# Nanobody variants against a bacterial plasmid stabilization protein

The target was a bacterial plasmid stabilization protein, or possibly one domain of it. The site was a mostly helical surface with both charged and hydrophobic side chains.

Target sequence: MSRPCRFAPPAENDLEDIALFIAADSPRRALSFVAELRAHCARIVDQPEAYPLREEYGAGIRITVHGRYLIFHAIRDDALVIERILHGARHLDWVRL

Starting nanobody (VHH): ELQLVESGGGLVQAGGSLTVSCAASGRGFSTKASGWSRQAPGKERELVAGISSVLRTAYADTVKGRFTISRDNAKNTLYLQMNSLKPEDTAMYYCAAVVSLPDGTLEIYWGQGTQVTVSG

Co-folded model of the target and the binder:
Amino acid sequence: MSRPCRFAPPAENDLEDIALFIAADSPRRALSFVAELRAHCARIVDQPEAYPLREEYGAGIRITVHGRYLIFHAIRDDALVIERILHGARHLDWVRL
Amino acid sequence: ELQLVESGGGLVQAGGSLTVSCAASGRGFSTKASGWSRQAPGKERELVAGISSVLRTAYADTVKGRFTISRDNAKNTLYLQMNSLKPEDTAMYYCAAVVSLPDGTLEIYWGQGTQVTVSG
Repeated sequence: MSRPCRFAPPAENDLEDIALFIAADSPRRALSFVAELRAHCARIVDQPEAYPLREEYGAGIRITVHGRYLIFHAIRDDALVIERILHGARHLDWVRL
Repeated sequence: ELQLVESGGGLVQAGGSLTVSCAASGRGFSTKASGWSRQAPGKERELVAGISSVLRTAYADTVKGRFTISRDNAKNTLYLQMNSLKPEDTAMYYCAAVVSLPDGTLEIYWGQGTQVTVSG
């Protein structure tokens, strides 16, 4: 059974920030990287419990790695919700989702 | 379509200050994210400062504490206040904006740039 996958508003903002950050070097790479991130997030929905719980970041939060970025996700009301997408080295210190 | 026009560049002494502006015309600043990049001769373009749709800001380590980005949505204008300028800040400064198109895809718009030259 395929469940819905959606991005919370903060995750959509994260995608836009990532696009702006990468576009300084390559606008084409910025757009292709956002597409890669969206495709990866769609694959998480197939096996969402394959990722360990990391509840220090919020109830039900799990983390998937994409390159140097961390995808924070959880099942909410039978949908996979992408809560944040953050650069691993720079964003591990924020503590509230 | 969105057009971005930078202004306010010029020659300034080391230790001085300068504000550059980026005016958006056509479609307004209901953009998702915007920012400033710079490119010095022989160097790669680098992001200097960014501001999100919810007004969160980010800065390159080389400019933290000296530069401030802000956005005035009523005037469709993005600003970069540059203080304590150094010769290493000499570069062409470019404004960028990320927008959503009607079909939901993202697009990135760039201005033509404004030259900042720091002497000293």

All structures and binding outcomes here were computed, not measured. Numbering is sequential along each chain rather than by an antibody scheme, and residues are the binder's unless assigned to the target. Each candidate was made from the best design so far, called the reference, and compared with it.

## CDR3 and CDR1

Our model suggested that L101Q, in CDR3, did not affect recognition of the target. Neither the starting design nor this candidate could be placed reliably on the target, so no contacts could be compared. The start remained the reference.

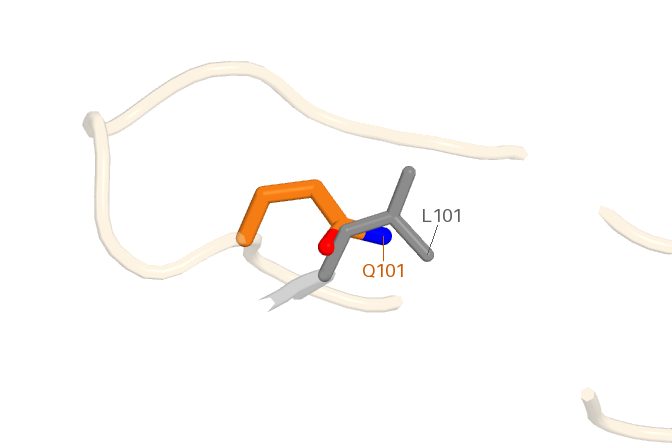
L101Q, with no target residue near enough to draw; close-ups show the old side chain in gray, the new in orange and target residues in blue. Each close-up shows one of several predicted models, with close polar atoms joined by dashes; a bond that most other predictions lack is treated as absent in the text.

The model said that I108L, also in CDR3, left binding about the same. The mutation changed the branching of a hydrophobic side chain, the binder's placement stayed uncertain, and I108 was retained.

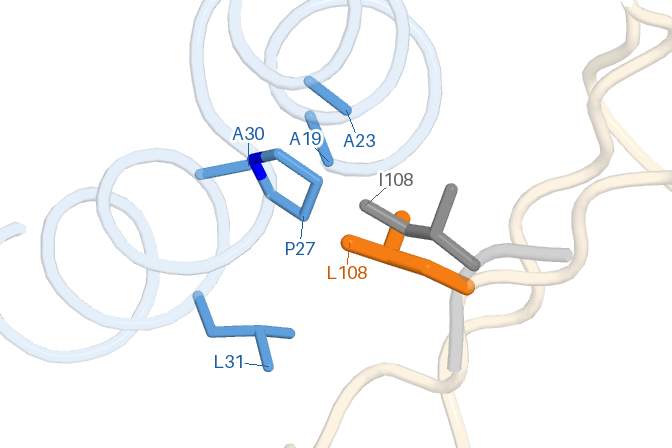
I108L with target A19, A23, P27, A30 and L31.

Carrying A33Q in CDR1, the binder was predicted to bind less well than the reference. Glutamine may have been too long for this position, though without a reliable complex there were no contacts to support that reading.

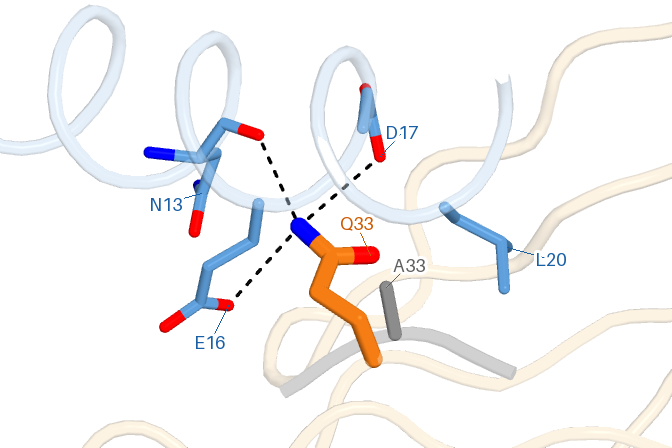
A33Q with target N13, E16, D17 and L20.

For S100R in CDR3, the direction of predicted binding was upward. The binder now took up a defined position, where R100 formed a salt bridge with target E16, hydrogen-bonded to the backbone of target E12 and lay against both. A long, positive side chain plausibly suited this acidic stretch of helix. The candidate became the reference.

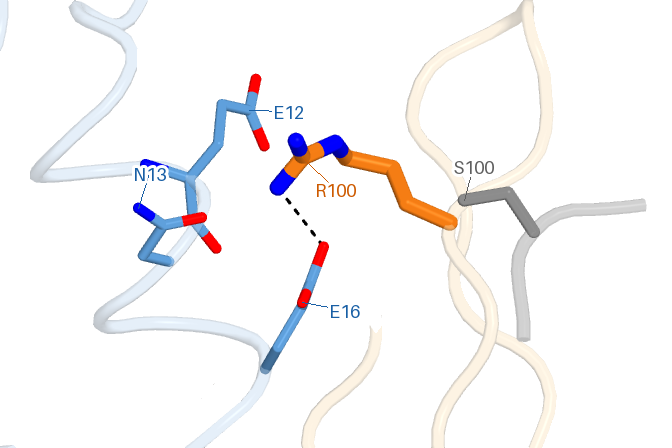
S100R with target E12, N13 and E16.

## CDR1 and CDR2 along the acidic helix

Once A33T and A58N were made, the modelled interaction was strengthened. Like alanine, T33 rested against target E16 and L20, but it added a hydrogen bond to that glutamate. In CDR2, A58 had grazed target L97, whereas N58 had no lasting partner.

Framework L47 gained contact with target L20, and R56 approached the like-charged target R84. V98 lost contact with target A19, as did L106 with target L15. The new hydrogen bond may have helped, but this comparison could not separate the two mutations. Both were carried forward.

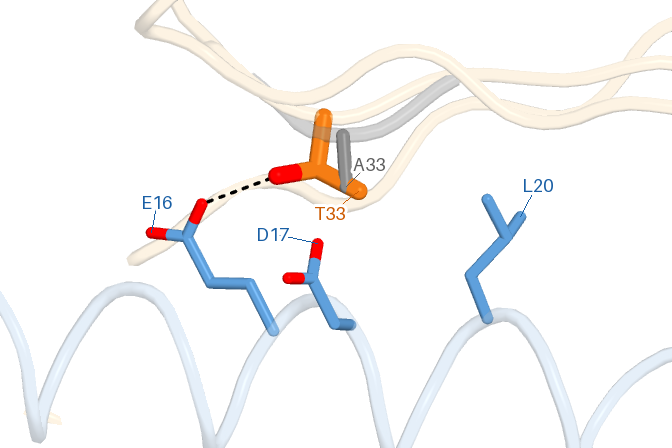
A33T with target E16, D17 and L20.

V54T in CDR2 appeared, in the model, to leave the binder about as potent as the reference. Valine and the similarly shaped threonine both only brushed target N13, so the hydroxyl probably had little to do. V54 stayed.

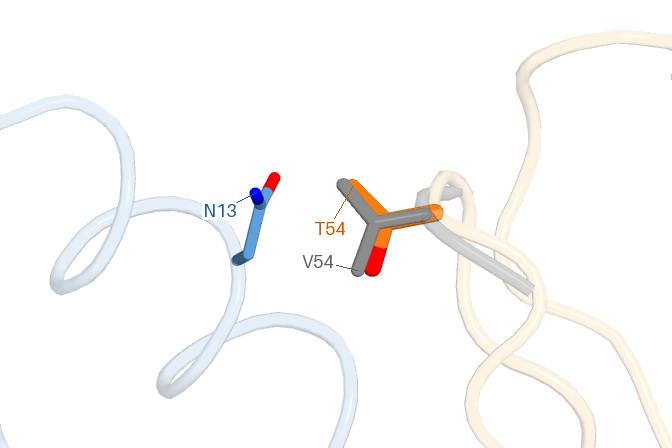
V54T with target N13.

Our model suggested that T33H severely hindered recognition of the target. Histidine still hydrogen-bonded to target E16 and added bonds to target D17 and the backbone of target N13. However, it no longer lay against target L20, and S53 lost its hydrogen bond to target N13. The ring may have been too bulky here despite its extra bonds, in keeping with the glutamine result.

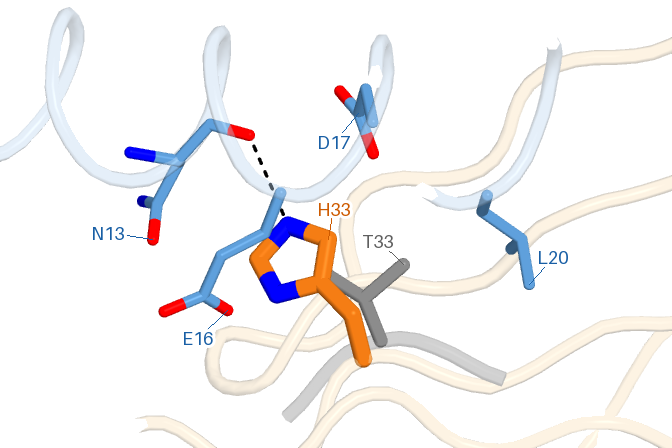
T33H with target N13, E16, D17 and L20.

The model said that S52H in CDR2 weakened the interface. Serine had only skimmed target D17, while histidine pressed against target N13 and D17 and hydrogen-bonded to the former. These added contacts did not explain the decline, although crowding was one possibility.

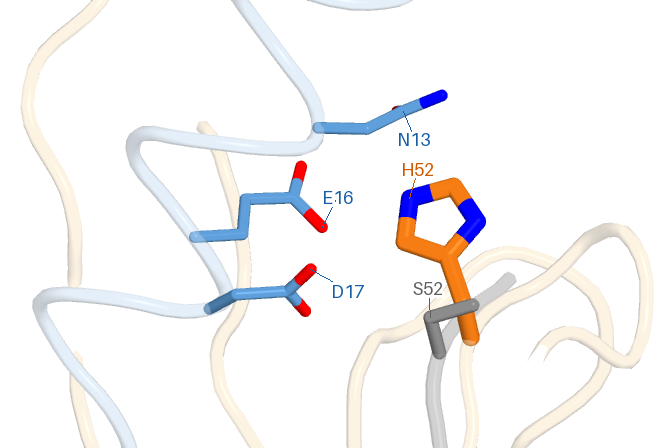
S52H with target N13, E16 and D17.

Carrying S34I in CDR1, the binder was impaired in predicted binding. Both side chains made only marginal contact with target L20. Elsewhere, R56 gained a salt bridge with target D14, but S53 lost its hydrogen bond to target N13 and L106 came away from target E16. The effect therefore seemed indirect, perhaps a shift in the loops.

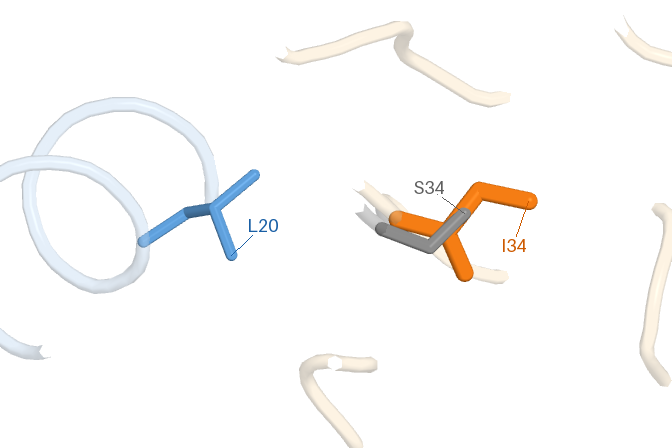
S34I with target L20.

For N58W, predicted binding showed no clear movement. Where asparagine had lacked a stable contact, tryptophan lay against target F21, and framework W110 gained contact with target P27. The added hydrophobic contact brought no evident benefit, and N58 was retained.

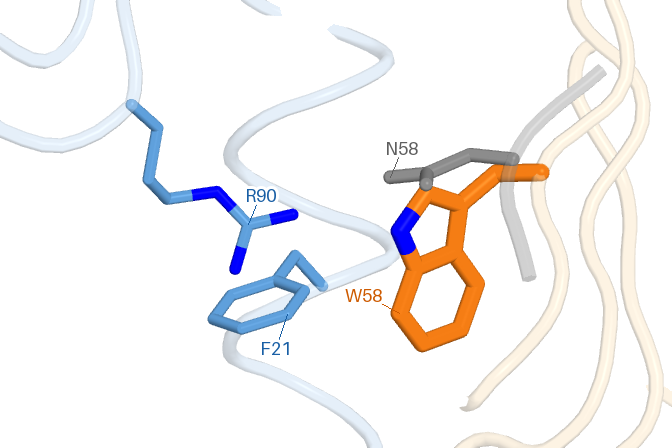
N58W with target F21 and R90.

Once T33S was made, the computed interaction was undermined. Serine stayed against target E16, now hydrogen-bonding to it through the backbone, and bonded to target D17, but it lost contact with target L20. V98 regained target A19. Since serine lacks only threonine's methyl group, that group probably helped to fill space or orient the hydroxyl.

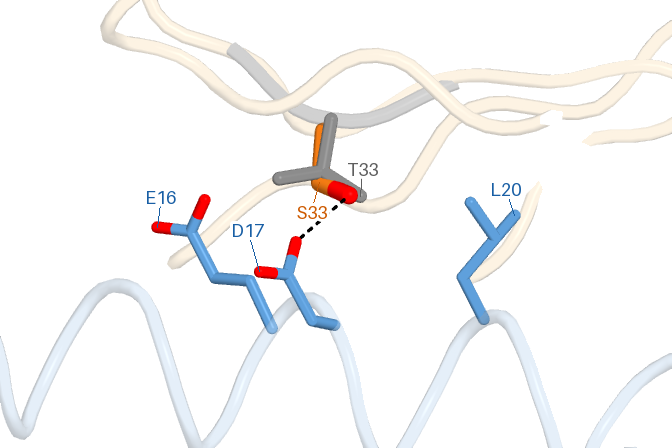
T33S with target E16, D17 and L20.

## The loops around target A19 and L20

Together, V98A and L106I in CDR3 appeared to render the binder less potent in the model. V98 had lain against target E16 and L20, and alanine reached only the glutamate. I106 kept leucine's contacts with target E16 and V34 and added target L15 and A19.

Nearby, T33 traded target L20 for target D17, I108 traded target L31 for target A19, and R56 formed a salt bridge with target D14. Poorer coverage of target L20 was a plausible cost, but neither mutation could be blamed alone. Neither was kept.

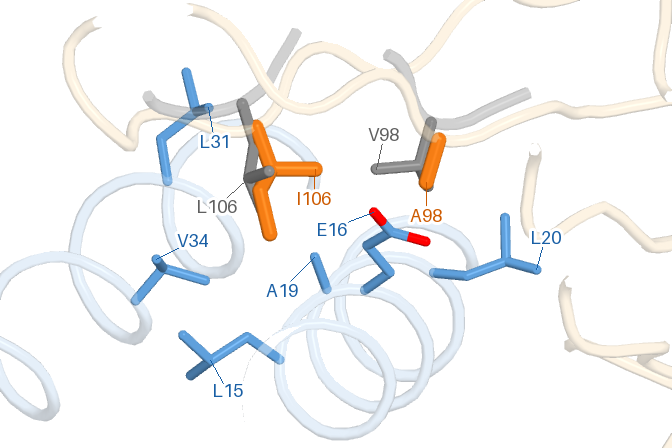
V98A and L106I with target L15, E16, A19, L20, L31 and V34.

Our model suggested that G35R in CDR1 greatly hindered recognition. Glycine had just reached target L20, and with arginine the binder could no longer be placed reliably. There was probably no room for a long, charged side chain.

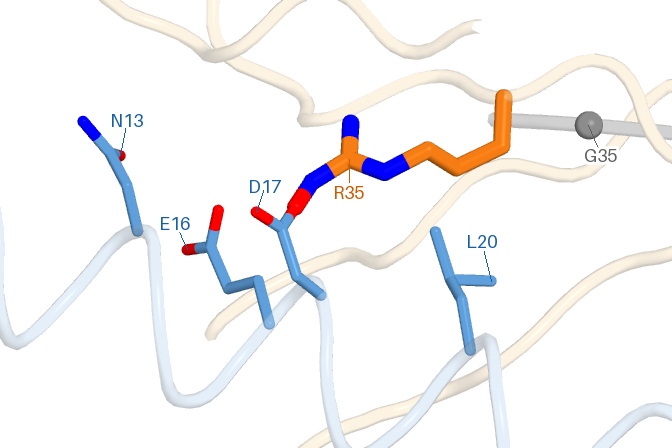
G35R with target N13, E16, D17 and L20.

The model said that K32A in CDR1 strengthened the interface. Neither lysine nor alanine touched the target consistently. V98 gained contact with target A19, while T33 lost target L20 and S53 lost its hydrogen bond to target N13. These changes did not readily explain the gain, but they suggested that neither lost contact was essential. The candidate became the reference.

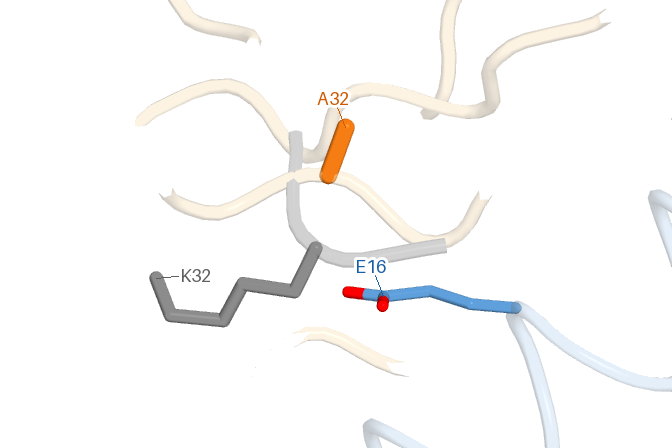
K32A with target E16.

Carrying S34L and S52A, the binder was essentially unchanged in predicted binding. L34 grazed target L20 as serine had, A52 gave up a faint contact with target D17, and R56 moved away from target R84. Neither serine seemed to supply a key contact, although opposing effects could have cancelled. The pair was not carried forward.

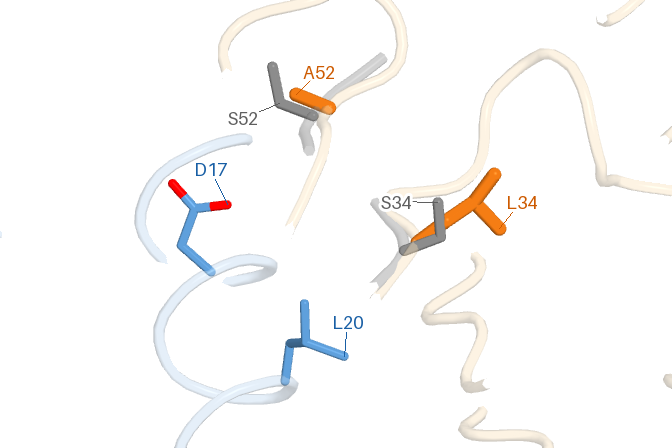
S34L and S52A with target D17 and L20.

## CDR2 and CDR3 around target E16 and D17

For N58H with V98L, the direction of predicted binding was sharply downward. In the reference, N58 brushed target D17 and V98 nestled against target E16, A19 and L20. The candidate had no reliable placement. Because position 58 had tolerated tryptophan, crowding at 98 seemed the likelier cause, but neither mutation was tested alone.

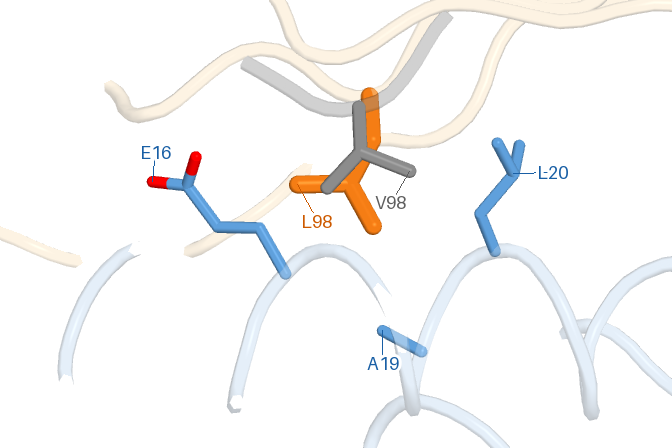
V98L with target E16, A19 and L20.

Once R100T was made, the modelled interaction was preserved at about the level of the reference. Arginine had lain along target E12 and E16, forming a salt bridge with the latter. Threonine instead made side-chain and backbone hydrogen bonds to target E16. T33 added a backbone bond to the same residue, and V98 lost target A19. Hydrogen bonding could apparently stand in for the charge pair. R100 was retained.

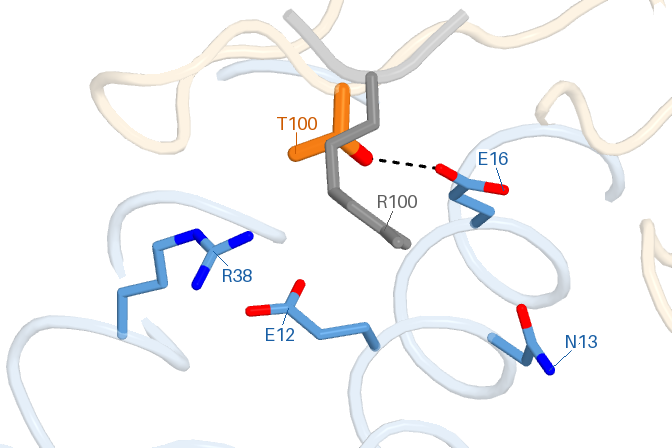
R100T with target E12, N13, E16 and R38.

## The whole interface

The best design carried K32A, A33T, A58N and S100R. It was predicted to bind far better than the start, and its interface was modelled with moderate confidence.

Final sequence: ELQLVESGGGLVQAGGSLTVSCAASGRGFSTATSGWSRQAPGKERELVAGISSVLRTNYADTVKGRFTISRDNAKNTLYLQMNSLKPEDTAMYYCAAVVRLPDGTLEIYWGQGTQVTVSG

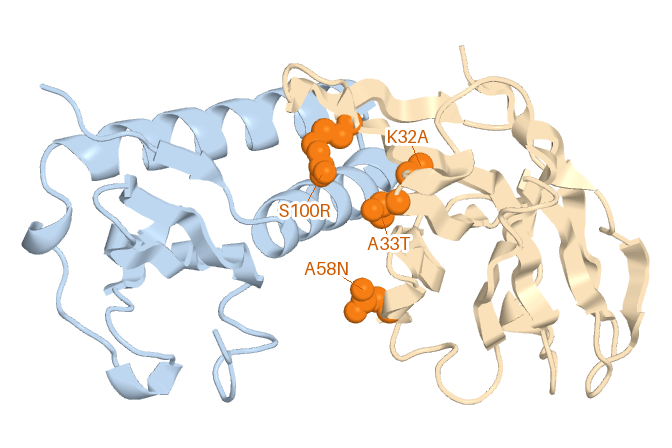
The final complex, with the target in pale blue, the binder in pale orange and side chains that differ from the start as orange spheres.

The predictions favored a binder that offered polar partners to the target's acidic helix, above all to target E16. Threonine was the preferred residue tried at position 33. Position 100 was served about equally by arginine's salt bridge and threonine's hydrogen bonds. In the final model, R56 also paired with target D14 and D17, and the G104 backbone hydrogen-bonded to target R38.

The favored design also covered the neighbouring hydrophobic surface. V98 sat on target A19 and L20, L47 on target L20 and F21, L106 on target V34, I108 on target A23 and L31, and W110 on target A23 and A24. Valine looked the safest size at 98, although its alternatives were only tested alongside other mutations.

The predictions preferred alanine to lysine at 32. They argued against glutamine, histidine or serine at 33, isoleucine at 34, arginine at 35 and histidine at 52. At 33, 35 and 52, compact residues fared better than the bulky ones tried, even where the larger side chain made more contacts.